# Fitting a helical minibinder to a HicB family antitoxin

A tyrosine stood out on one strand of this site, with a glutamate just before it and another two residues after. Around it lay acidic loops and a helix bearing small side chains, with an arginine near its end. The target was a type II toxin-antitoxin system HicB family antitoxin from Gammaproteobacteria, and the binder was an 85-residue miniprotein.

Target sequence: MYPHDYNITVRRMHDEDGACFEARVRELPDVAEYGETFQEAYELAIDTVETTAAALAERGKRMPAPAVVNDDHHV

Starting binder: DRERRRVRRRFRRLKSMFERRFQTFQKIFERYLDDVDPDEIEKIFTKVMEKYYEAHKNSDDPEVLAEAFREFREFVKDVFLNRAQ

Nothing was measured at the bench; all structures and effects on binding were computed.

At the outset, binder helix 1 ran past target D17, E36, the tyrosine Y34 and D30. The following loop met target R59, and binder helix 3 lay along the target helix from L44 to E58. Each design was made from, and compared with, the best one so far, called the template. Mutations always refer to the binder.

## R9K and D35E

The first design, R9K with D35E, ranked level with the starting binder, which remained the template. Binder K9 rested against target D17 as the arginine had, and binder E35 preserved the salt bridge to target R59. Both swaps conserved charge, which probably explained the tolerance.

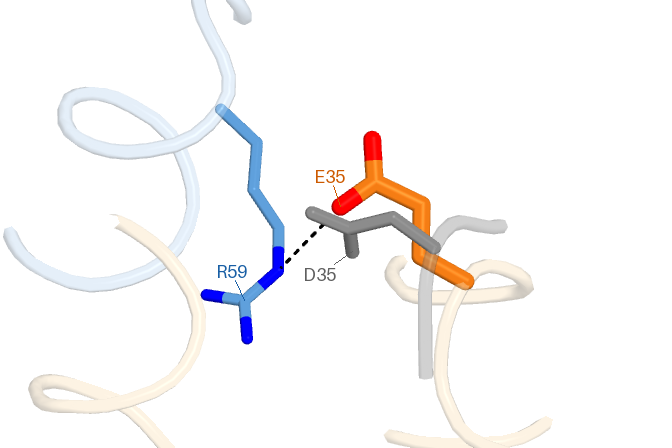
D35E beside target R59, with the old side chain gray, the new one orange and the target blue. Here and below, any dashes link polar atoms that lie close in one sampled model; a bond that most other predictions lack is treated as absent in the text.

## R73H

R73H raised the predicted affinity and became part of the template. The arginine had touched target L44 and formed a salt bridge with target D47, whereas the histidine found no steady partner in this design. Elsewhere, binder R13 gained a salt bridge to target D15, while binder T24 lost a hydrogen bond to the target backbone. The improvement belonged to this one mutation, but the contacts did not readily explain it.

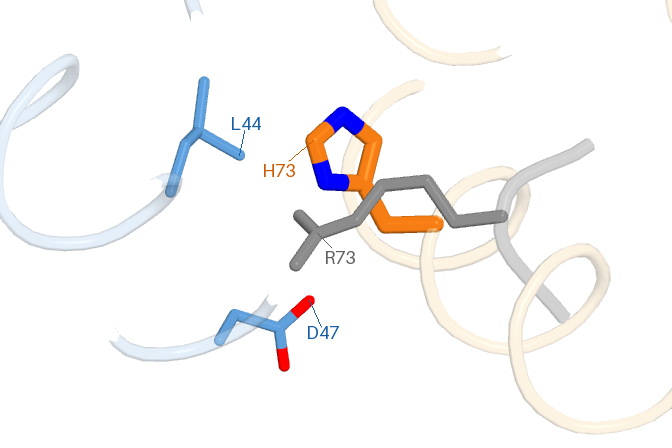
R73H with target L44 and D47.

## K27R and F80M

Together, K27R and F80M were superior by the score, and both were carried forward. Binder R27 lay against target D30 much as the lysine had. In the template, binder F80 only grazed target R59; the methionine settled onto target T51 and T52, with a backbone hydrogen bond to R59. A flexible chain may have suited these threonines better than a rigid ring, although neither mutation was tested alone.

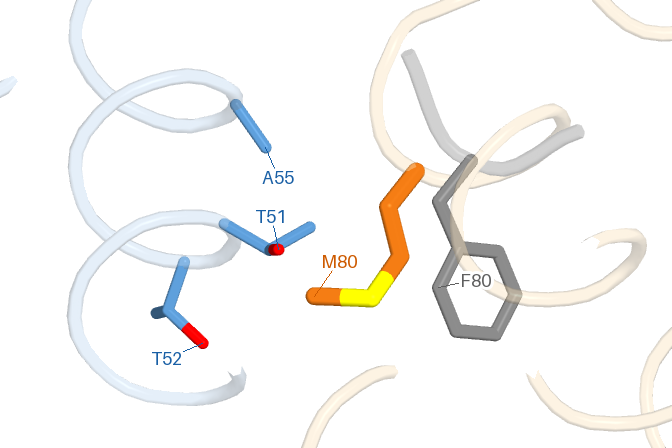
F80M with target T51, T52 and A55.

## R10N and D35W

Predicted binding was weaker with R10N and D35W, so the template stood. Binder N10 no longer reached target E36, and binder W35 leaned on target R59 and K61 without offering a negative charge. Each mutation removed a salt bridge, and either loss could have mattered.

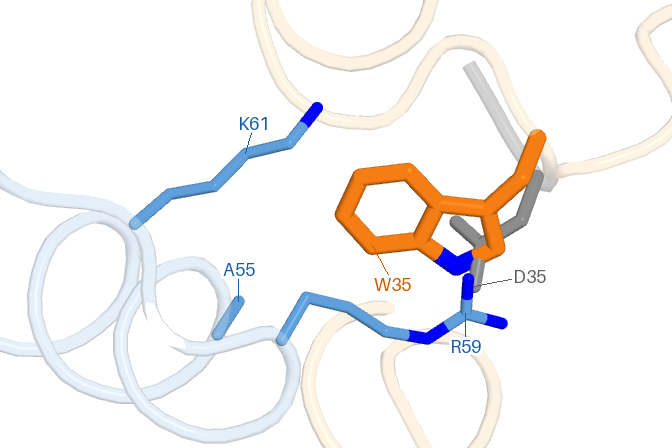
D35W with target A55, R59 and K61.

## L33A and V79S

The design carrying L33A and V79S ranked far lower and was dropped. It could not be placed reliably on the target, leaving only the old contacts to reason from. Binder L33 had covered target A55 and R59, while binder V79 had scarcely met R59. Alanine presumably gave up hydrophobic packing, and serine may also have destabilized helix 3.

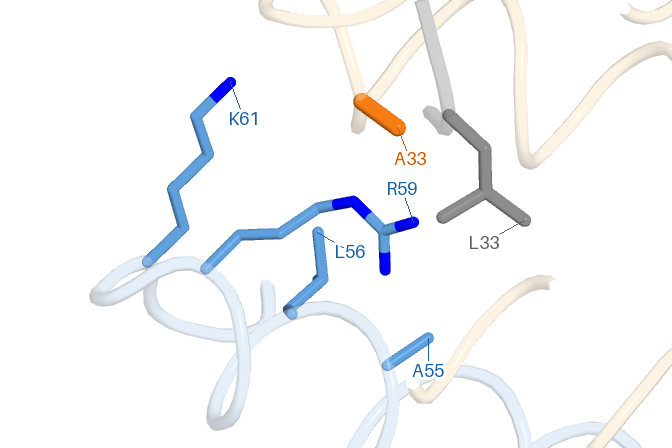
L33A with target A55, L56, R59 and K61.

## R10Q and L81Q

R10Q with L81Q was expected to reduce affinity, and neither was kept. Binder position 10 again lost its salt bridge to target E36. Binder L81 had spanned target T51, A54 and A55, but glutamine touched only A54. A polar amide seemed a poor match for that methyl-rich surface, though its cost could not be separated from the lost charge.

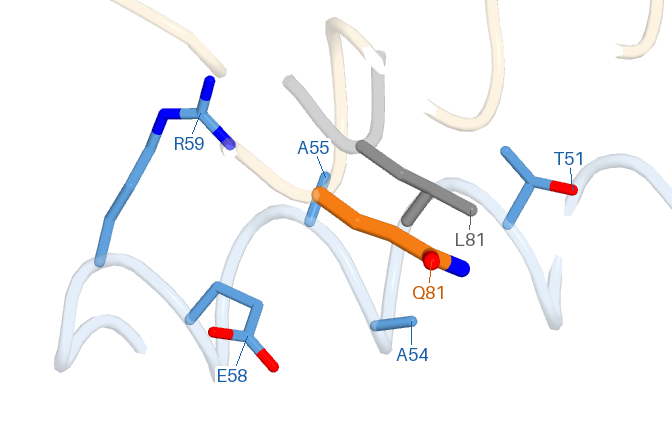
L81Q with target T51, A54, A55, E58 and R59.

## R13L and R20K

Combining R13L and R20K left predicted affinity essentially unchanged, and the template stayed as it was. Binder R13 had hydrogen-bonded to the backbone of target D17 and A19 and paired with target E36. Leucine exchanged these for a nonpolar contact with target C20, while binder K20 stayed on target Y34. That polar network was apparently replaceable.

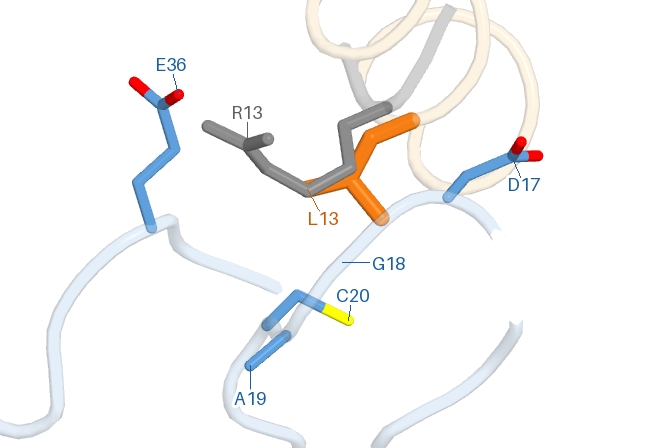
R13L with target D17, G18, A19, C20 and E36.

## I28V and Y32D

With I28V and Y32D, predicted binding was much weaker, and the pair was discarded. No dependable arrangement of the complex emerged. Binder I28 had sat on target V31, and binder Y32 on target L28 and D30. Replacing the ring with a carboxylate near target D30 plausibly traded packing for repulsion, and the shorter valine may have added to the loss.

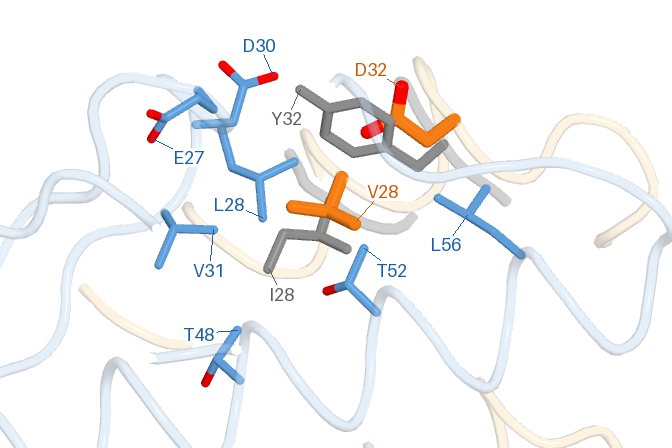
Y32D and I28V with target residues including L28, D30 and V31.

## K77Y, M80F and L81Y

The triple mutation K77Y, M80F and L81Y was far inferior by the score and went no further. In the template, binder K77 had paired with target D47, and binder M80 and L81 had together covered target T51, T52, A54 and A55. The variant's placement was uncertain. Three aromatic rings may have crowded this helix-to-helix contact, besides removing the lysine's charge.

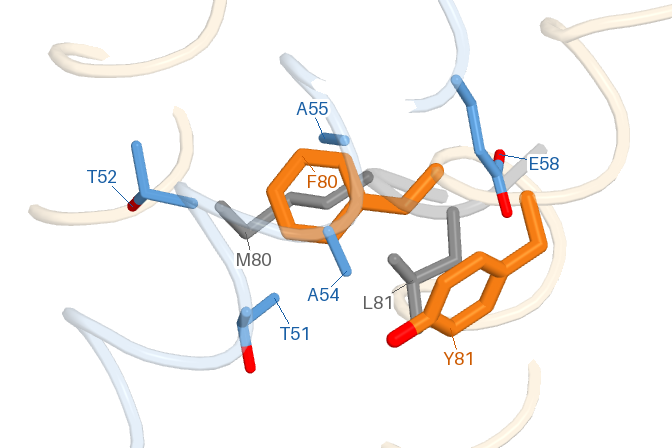
M80F and L81Y with target T51, T52, A54, A55 and E58.

## R10Y and L33M

R10Y and L33M gave a lower predicted affinity and were set aside. Binder M33 retained the leucine's contacts with target A55 and R59. Binder Y10 touched target E36 but could not form a salt bridge. As in the R10N and R10Q designs, binder L14 also came away from target E36, and binder M17 from target C20. This pattern suggested that R10 helped seat helix 1, although every replacement came with a second mutation.

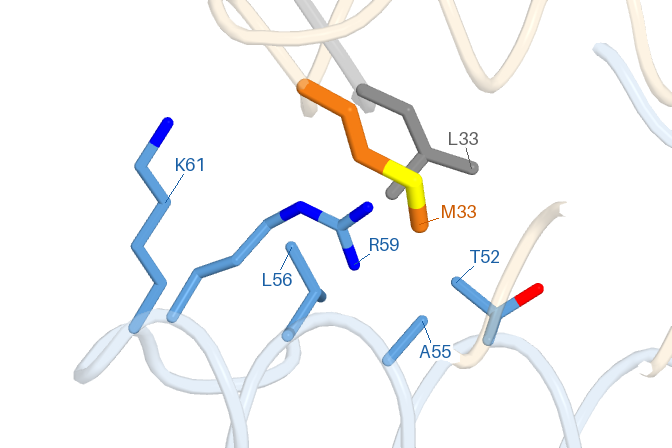
L33M with target T52, A55, L56, R59 and K61.

## M17P and R21F

Introducing M17P and R21F put the design far below the template, which was retained. Binder M17 had spread across target C20, Y34, G35 and E36, and binder R21 had formed a salt bridge with target E33. The variant yielded no trustworthy complex. Proline probably distorted helix 1 at the center of the interface, and phenylalanine could not balance the glutamate's charge.

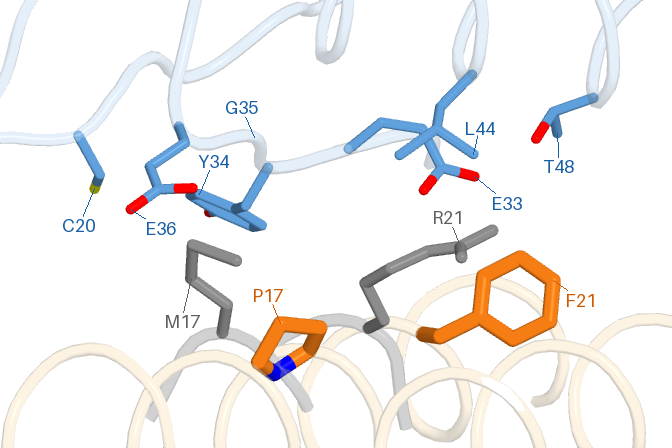
R21F and M17P with target residues including C20, E33, Y34 and L44.

## T24F, F25D and M80P

T24F, F25D and M80P were expected to reduce affinity sharply, and none was adopted. How this variant would dock remained unclear, but each mutation had a plausible cost. A large ring replaced a threonine lying against target V31 and A32, and an aspartate appeared near acidic target E33. Proline removed the methionine that had covered target T51 and T52, and could also have disrupted binder helix 3.

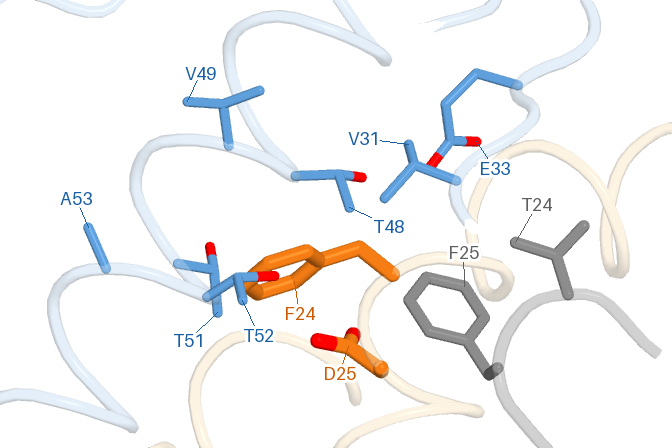
T24F and F25D laid onto the earlier design's pose, with target residues including V31, E33 and T48.

## R21K and L33F

Predicted binding was stronger with R21K and L33F, and this design became the template. Binder K21 kept the salt bridge to target E33, though not the arginine's packing against target Y34 and L44. Binder F33 held the leucine's contacts with target A55 and R59 and extended to T52 and L56. Binder F69 also came onto target Y34. Fuller coverage of the target helix was an attractive explanation, but the lysine may have contributed too.

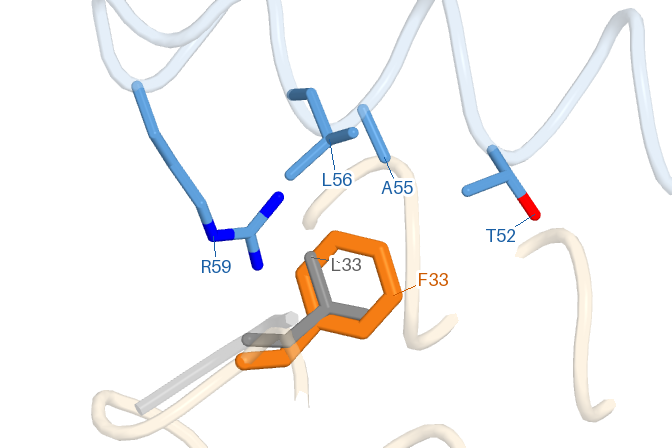
L33F with target T52, A55, L56 and R59.

## R13L, T24A and D78R

The combination of R13L, T24A and D78R ranked higher, and all three entered the template. In place of the arginine's polar bonds, binder L13 lay along target G18, A19 and C20. Binder A24 kept the threonine's contact with target A32 but let go of V31. Position 78 had no steady target partner before or after, yet nearby binder M80 gained target T52 and A55, and binder R83 formed a salt bridge with target E58. R13L had been neutral alongside R20K, so the gain could not simply be assigned to the leucine.

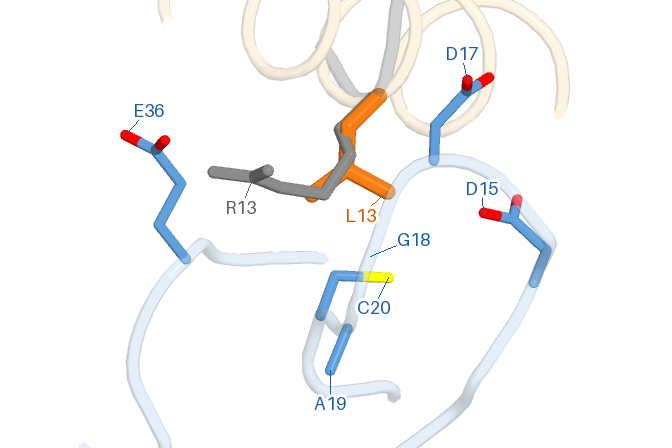
R13L with target D15, D17, G18, A19, C20 and E36.

## R12Y and A68L

R12Y with A68L was inferior by the score and was not retained. Binder R12 had rested on target D17 and paired with its charge; tyrosine did neither. Binder position 68 made no steady target contact in either form, although binder M80 lost target T52 and A55. The missing salt bridge was the simplest explanation, but the bulkier leucine may have shifted helix 3.

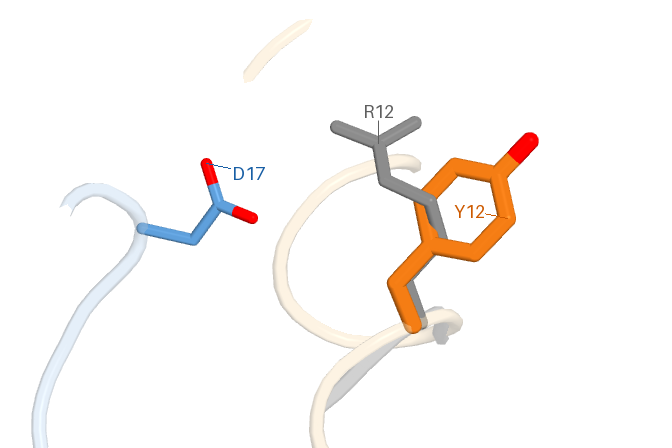
R12Y with target D17.

## R4E, M17I and R31G

Predicted affinity fell with R4E, M17I and R31G, leaving the template in place. Binder position 4 stayed off the interface. Binder I17 still touched target C20 and Y34 but missed G35 and E36, which the longer methionine had reached. Binder G31 lost the salt bridge to target D30 and, as glycine often does, may have loosened the helix. Either interface mutation could have accounted for the decline.

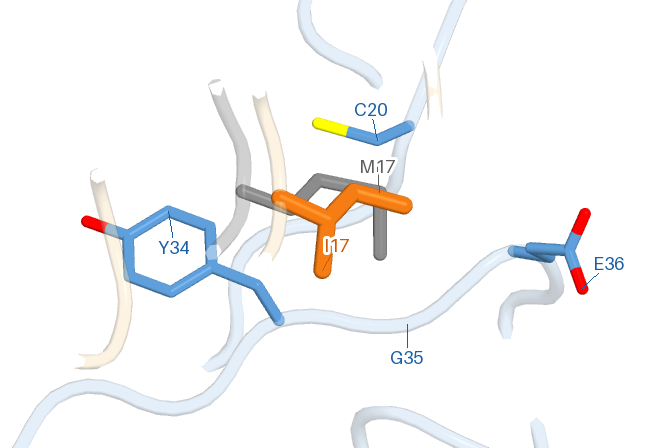
M17I with target C20, Y34, G35 and E36.

## R9M and A24K

The design with R9M and A24K ranked far lower and was rejected. Binder M9 made firmer contact with target D17 than the arginine had, but binder R12 lost its salt bridge there. Binder K24 reached beyond target A32 to D30 and brought its charge close to target R24. Repulsion from that arginine was a likely contributor, despite the otherwise acidic surroundings.

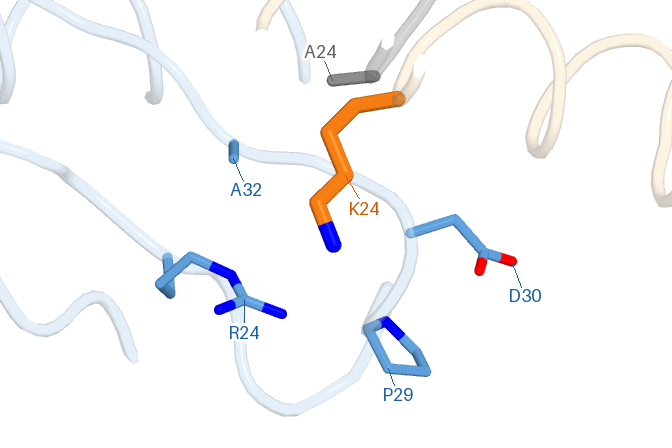
A24K with target R24, P29, D30 and A32.

## The final binder

The best design was the template formed by adding R13L, T24A and D78R, which also carried R73H, K27R, F80M, R21K and L33F. It ranked far higher than the starting binder, and its interface was predicted with confidence.

Final binder: DRERRRVRRRFRLLKSMFERKFQAFQRIFERYFDDVDPDEIEKIFTKVMEKYYEAHKNSDDPEVLAEAFREFHEFVKRVMLNRAQ

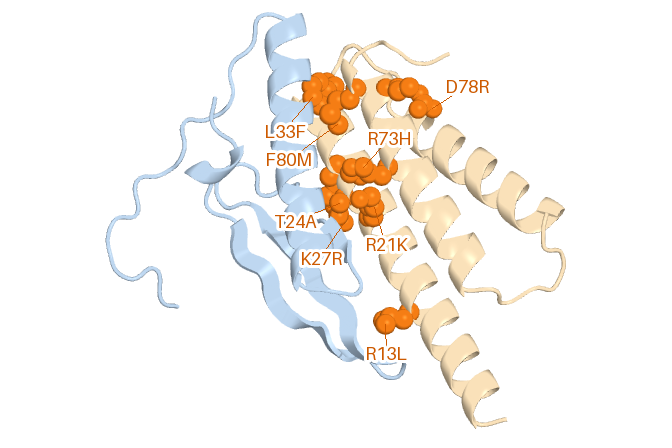
The final complex, with the target pale blue, the binder pale orange and side chains that differ from the start as orange spheres.

## What this target wanted

Along helix 1, the predictions favored positive side chains facing the target's acids: binder R10, R12, K21 and R31 paired with target E36, D17, E33 and D30, respectively. Between them, the favored binder residues were nonpolar, with a flexible methionine at 17 over target Y34 and a small residue at 24 against target A32. Leucine was accommodated at 13, and binder I28 and Y32 covered the target loop around D30.

Against the target helix, the predictions favored an aromatic ring at binder position 33 and nonaromatic hydrophobic chains at 80 and 81. Binder K77, D35 and R83 bordered this patch with salt bridges to target D47, R59 and E58. Histidine was preferred to arginine at binder position 73, where it ultimately touched target L44 and hydrogen-bonded to target D47.

That was the only preference isolated by a single mutation; the rest were inferred from combinations. With that caution, the predictions argued against stripping the salt bridges at binder positions 10, 12 and 31, placing lysine or a large ring at 24, or putting acids at 25 and 32. They also disfavored shrinking residue 33, crowding helix 3 with aromatic rings, and introducing proline or glycine into the contacting helices.